Scientist: The target is a STAS domain-containing protein from Paenibacillus: MEHPFSMDIRYTEDAVLLDLQGELNKPAEAVLLGHHPWEEGLQGGRLCLVLNLQDINYINSAGMALLIRLARAGKKGKYHTFAYGVSEHYQKLFRMVGLTEYMMIYPEEQAVKERIAALREASSKDELS

The starting minibinder is: MPKLNEEDWAEFFRILKRELRREYGEARRKGKGTPEEDIKIFLKVADRVYEKVYKRKLKREAQ

Where do they meet?

Colleague: Every structure and binding verdict here is computed, not measured. Binder helix 1 lies against target His89, Tyr90, Lys92, Leu93 and Met96. Helix 2 shares that patch and extends to target Val97, Tyr58, Ser61, Met64, Ala65 and Arg72.

Scientist: What does the binder mutation p.Ile39Phe do?

Colleague: Ile39, in helix 2, grazes target Ile68, Arg72 and Val97. The variant ranks far lower than the start. Phenylalanine rests against target Ala65, Ile68 and Val97, but binder Glu36 loses its salt bridge to Arg72 and binder Leu43 leaves Ala65, suggesting crowding.

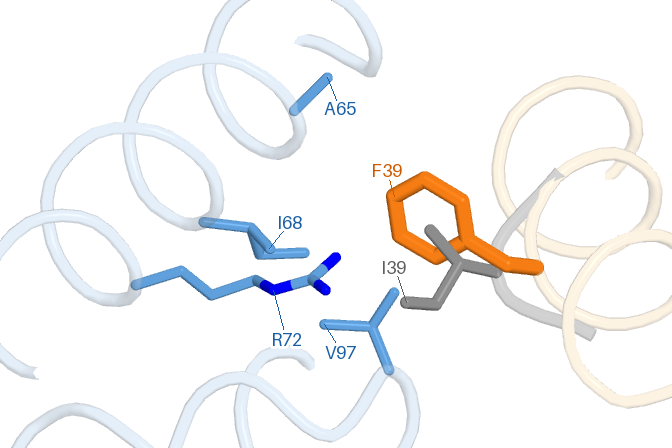
The p.Ile39Phe mutation, old side chain gray and new orange, with target Ala65, Ile68, Arg72 and Val97 in blue. Only one of the repeated predictions is pictured each time, with dashes for its possible hydrogen bonds; the text goes by what most predictions agree on, which may be fewer bonds.

Scientist: And p.Glu6Arg + p.Phe42Glu?

Colleague: Glu6, in helix 1, hydrogen-bonds to target His89; Phe42, in helix 2, covers target Leu93, Met96 and Val97. The predicted loss is large, and no reliable pose emerges. Burying a charge in that nonpolar patch is probably costly, though either mutation could be responsible.

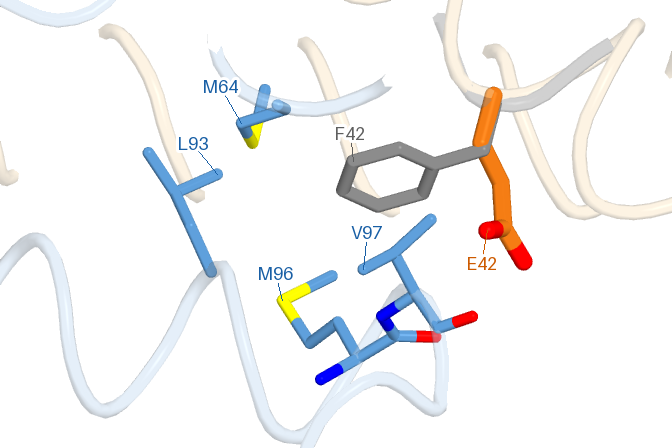
The p.Phe42Glu mutation, overlaid on the earlier pose, with target Met64, Leu93, Met96 and Val97.

Scientist: What about p.Phe13Leu + p.Glu36Asp?

Colleague: Phe13, in helix 1, touches target His89, Lys92, Leu93 and Met96; Glu36, in helix 2, pairs with target Arg72. The modelled interaction gets much weaker. Aspartate keeps the salt bridge while leucine reaches only Lys92, so the missing ring is the likelier cause.

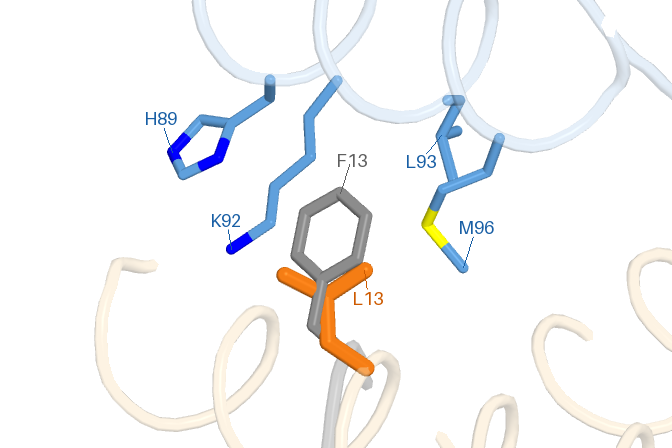
The p.Phe13Leu mutation with target His89, Lys92, Leu93 and Met96.

Scientist: How does p.Met1Leu + p.Phe13Met fare?

Colleague: Alongside the Phe13 patch, this alters the opening loop, where Met1 touches target Glu23 and Tyr58 and its backbone hydrogen-bonds to Glu23. The calculation strongly disfavors it. Leu1 keeps only Tyr58, Met13 only target Met96, and binder Trp9 loses target Tyr90. A flexible chain may replace a broad ring poorly.

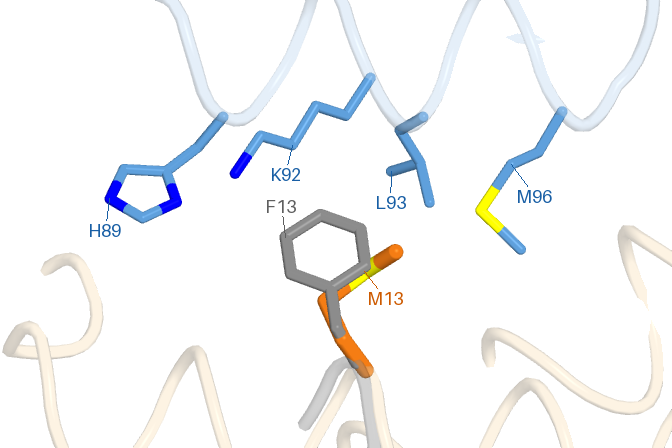
The p.Phe13Met mutation with target His89, Lys92, Leu93 and Met96.

Scientist: And p.Trp9Gln?

Colleague: Trp9, in helix 1, lies against target His89, Tyr90 and Leu93. The mutation is predicted to be highly deleterious, leaving the binder's placement uncertain. Smaller, polar glutamine presumably cannot supply the indole's packing surface.

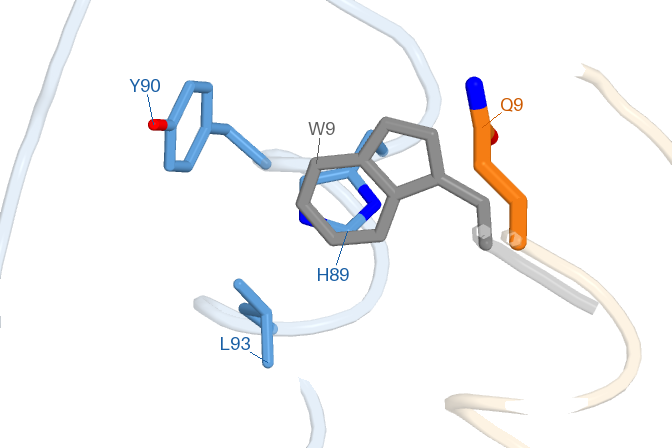
The p.Trp9Gln mutation with target His89, Tyr90 and Leu93.

Scientist: What happens with p.Lys17Met + p.Leu43Tyr?

Colleague: Lys17, in helix 1, touches target Met96 near the like-charged target Lys92. Leu43, in helix 2, sits against target Ser61, Met64 and Ala65. This variant ranks far lower and has no dependable pose. Tyrosine may be too bulky, masking any relief of charge repulsion.

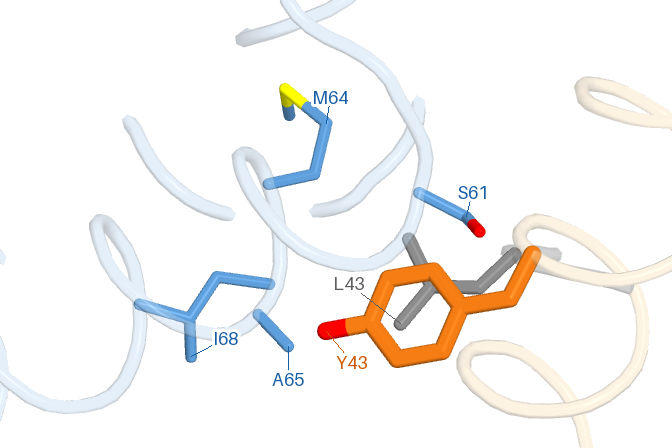
The p.Leu43Tyr mutation with target Ser61, Met64, Ala65 and Ile68.

Scientist: And p.Phe12Gln + p.Leu16Tyr?

Colleague: In helix 1, Phe12 contacts target Leu93 and Leu16 contacts target Met96. The result is a large predicted loss. Gln12 only brushes Leu93, while Tyr16 meets both. Binder Trp9 gains a hydrogen bond to target His89, but binder Phe42 loses Met96. The lost nonpolar packing may outweigh the additions.

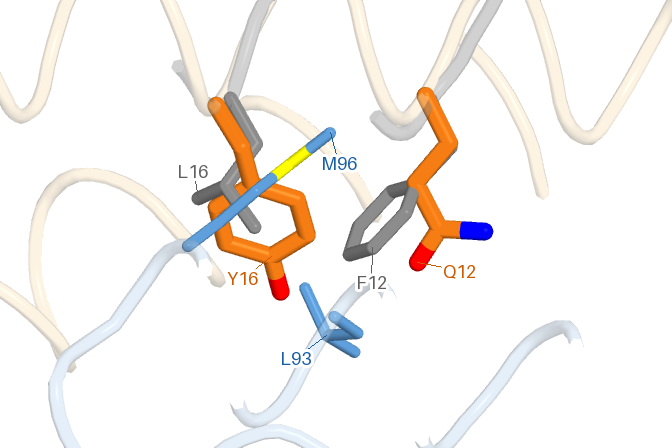
The p.Phe12Gln + p.Leu16Tyr mutations, old binder overlaid on the new pose, with target Leu93 and Met96.

Scientist: What of p.Ile39Asn?

Colleague: Ile39 has light contact with target Ile68, Arg72 and Val97. The modelled interaction becomes far weaker, with no trustworthy pose. Together with the phenylalanine result, this suggests a site suited to a medium-sized nonpolar side chain.

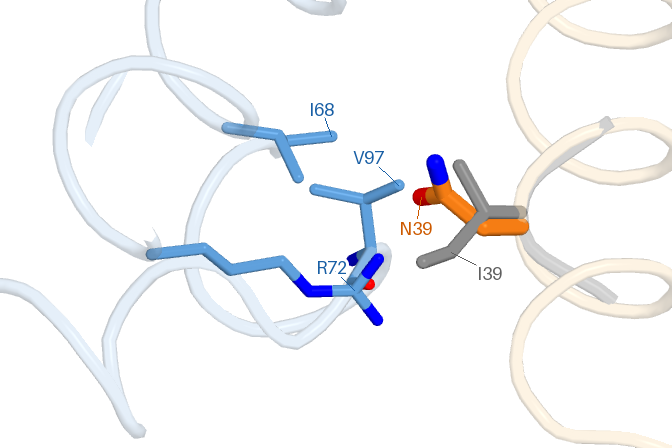
The p.Ile39Asn mutation, overlaid on the earlier pose, with target Ile68, Arg72 and Val97.

Scientist: And p.Leu43Ile?

Colleague: Leu43 spans target Ser61, Met64 and Ala65. Its isomer is strongly disfavored by the calculation. Isoleucine keeps Ser61 and Ala65 but misses Met64, so branching closer to the backbone apparently spoils the fit.

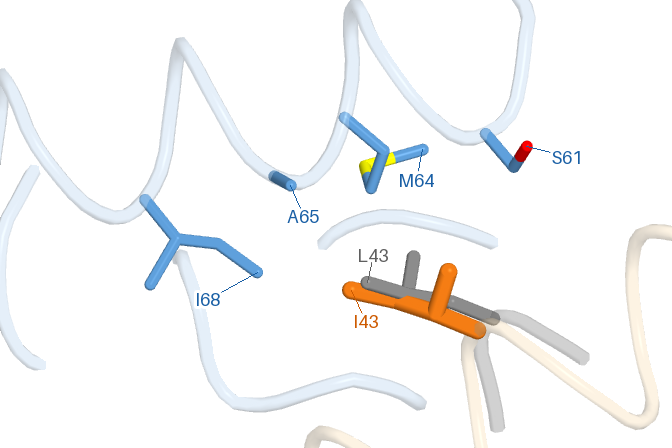
The p.Leu43Ile mutation with target Ser61, Met64, Ala65 and Ile68.

Scientist: How about p.Phe13Tyr + p.Asp47Asn?

Colleague: Phe13 contacts target His89, Lys92, Leu93 and Met96; Asp47, in helix 2, touches target Ser61. The pair ranks much lower. Tyr13 hydrogen-bonds to the backbone and side chain of His89 but loses Met96, while Asn47 stays on Ser61. The hydroxyl may draw the ring out of place, although removing the aspartate's charge could also matter.

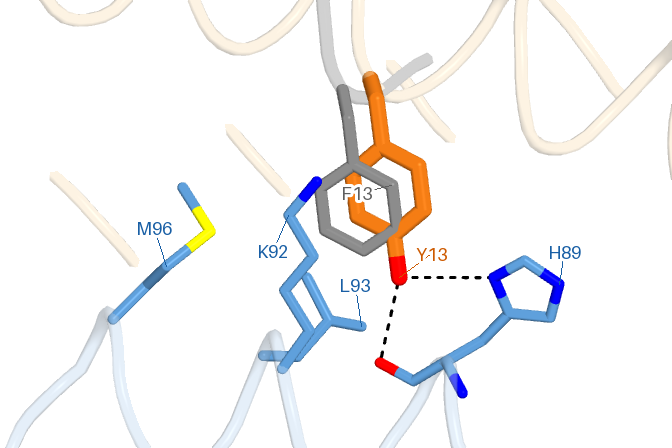
The p.Phe13Tyr mutation with target His89, Lys92, Leu93 and Met96.

Scientist: And p.Leu43Val?

Colleague: This again replaces the leucine on target Ser61, Met64 and Ala65. The predicted loss is large. Valine retains Ser61 and Met64 but not Ala65. Like isoleucine, it branches early and seems unable to cover the whole patch.

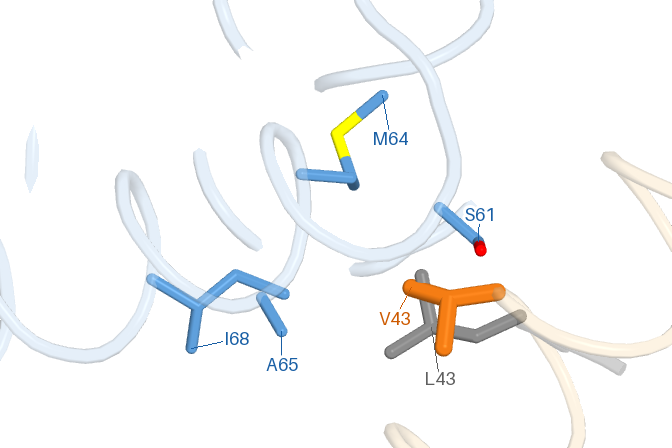
The p.Leu43Val mutation with target Ser61, Met64, Ala65 and Ile68.

Scientist: What does p.Met1Ser do?

Colleague: Met1 leans on target Tyr58 and Glu23, with a backbone hydrogen bond to the latter. The variant ranks higher and replaces the start as the running best. Serine merely grazes target Asn57, so the contacts do not explain the gain.

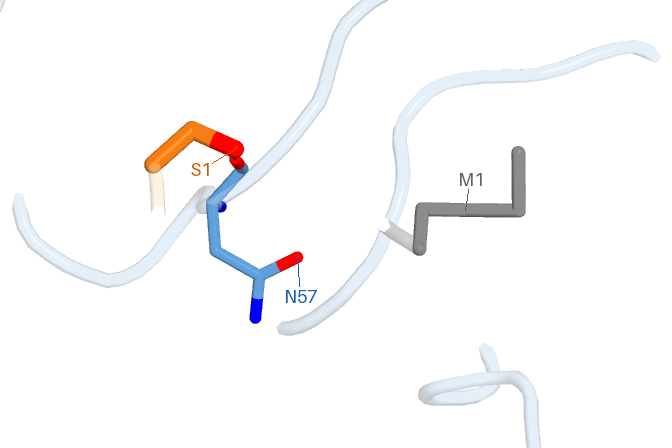
The p.Met1Ser mutation, old binder overlaid on the new pose, with target Asn57.

Scientist: With Ser1 carried forward, what about p.Phe13Ser + p.Glu36Tyr?

Colleague: Phe13 packs between target His89 and Met96, and Glu36 pairs with target Arg72. The modelled interaction is much weaker than for the running best, and the pose is unresolved. Losing the ring, the charge or both could account for it.

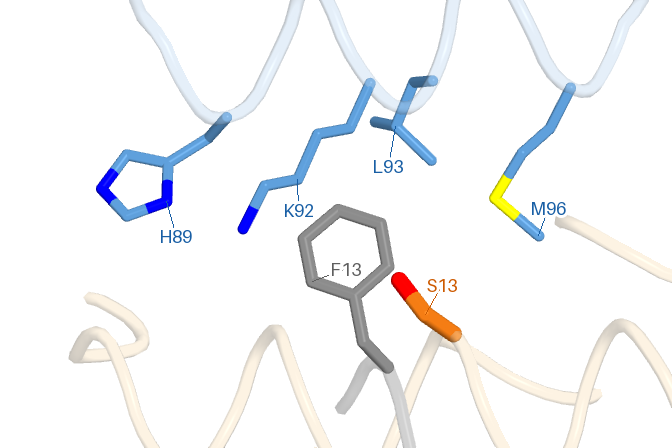
The p.Phe13Ser mutation with target His89, Lys92, Leu93 and Met96.

Scientist: And p.Leu20Ile?

Colleague: Leu20, in helix 1, just reaches target Met96. The variant ranks lower. Isoleucine makes no consistent target contact; its poorer helix-forming tendency may contribute, but the contacts say little.

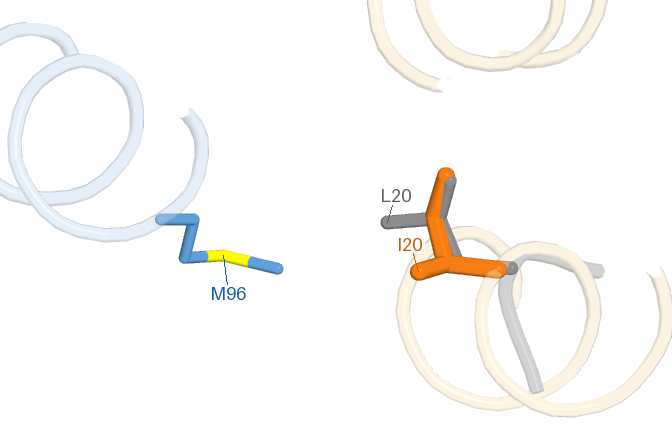
The p.Leu20Ile mutation with target Met96.

Scientist: How does p.Glu6Leu + p.Phe42Trp fare?

Colleague: Glu6 hydrogen-bonds to target His89, and Phe42 covers target Leu93, Met96 and Val97. The pair is predicted to be severely deleterious, with no convincing placement. Leucine cannot make that bond and tryptophan may overfill the site, but their effects cannot be separated.

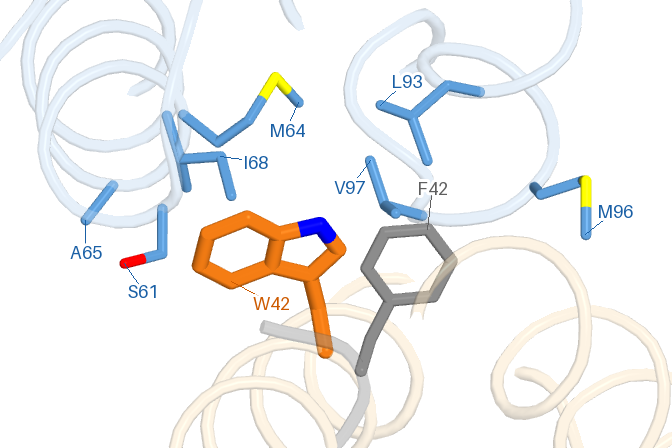
The p.Phe42Trp mutation with target residues including Met64, Leu93, Met96 and Val97.

Scientist: And p.Phe12Tyr + p.Ala46Met?

Colleague: Phe12 touches target Leu93, while Ala46, in helix 2, has no lasting target contact. This is a predicted gain and becomes the running best. Tyr12 keeps Leu93, and Met46 reaches target Asn60, Ser61 and Met64. Binder Asp47 gains a hydrogen bond to the Ser61 backbone, though binder Trp9 loses Leu93. Methionine plausibly fills unused space, but neither mutation is assessed alone.

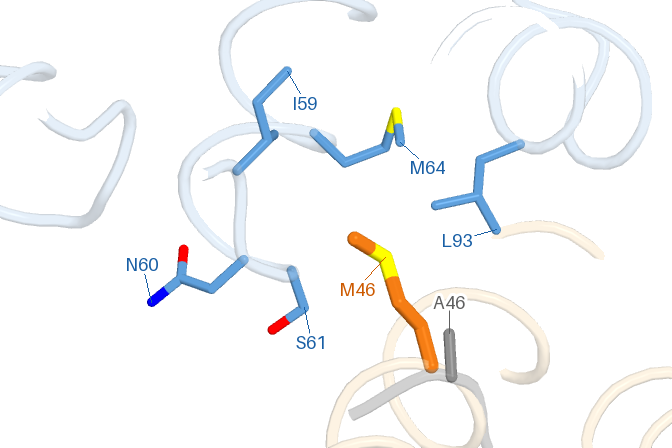
The p.Ala46Met mutation with target Ile59, Asn60, Ser61, Met64 and Leu93.

Scientist: Which design ranks highest overall?

Colleague: The one carrying p.Met1Ser + p.Phe12Tyr + p.Ala46Met. It ranks far higher than the start, with a confidently predicted interface in which binder Ser1 now hydrogen-bonds to target Glu23. Its sequence is: SPKLNEEDWAEYFRILKRELRREYGEARRKGKGTPEEDIKIFLKVMDRVYEKVYKRKLKREAQ

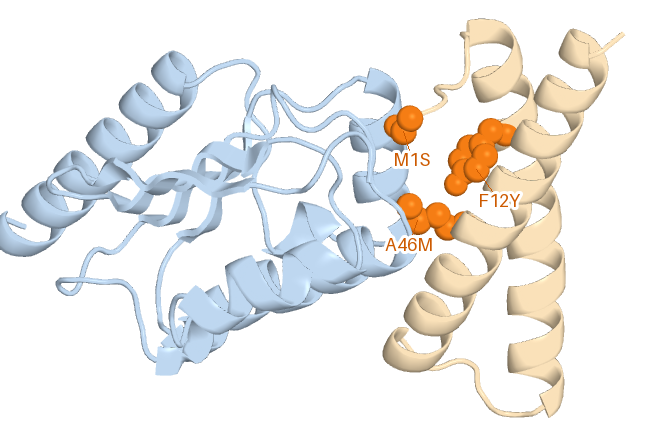
The final complex, target pale blue and binder pale orange, with side chains that differ from the start as orange spheres.

Scientist: So what does this target want from a binder?

Colleague: The predictions favor aromatic packing along the target helix from His89 to Val97, supplied by binder Trp9, Phe13 and Phe42, with phenylalanine or tyrosine at 12. Around target Ser61 and Met64, they favor leucine at binder position 43 and, alongside Tyr12, methionine at 46. Isoleucine suits 39, leucine 20 and serine 1. The favored design also keeps polar links from binder Glu6, Glu36 and Asp47 to target His89, Arg72 and Ser61, respectively, though their separate value is unknown.

The calculation disfavors polar replacements for the nonpolar core, early branching at 43, and variants with extra bulk at 16, 39, 42 or 43. Every variant replacing Phe13 ranks far lower, although each carries another mutation too.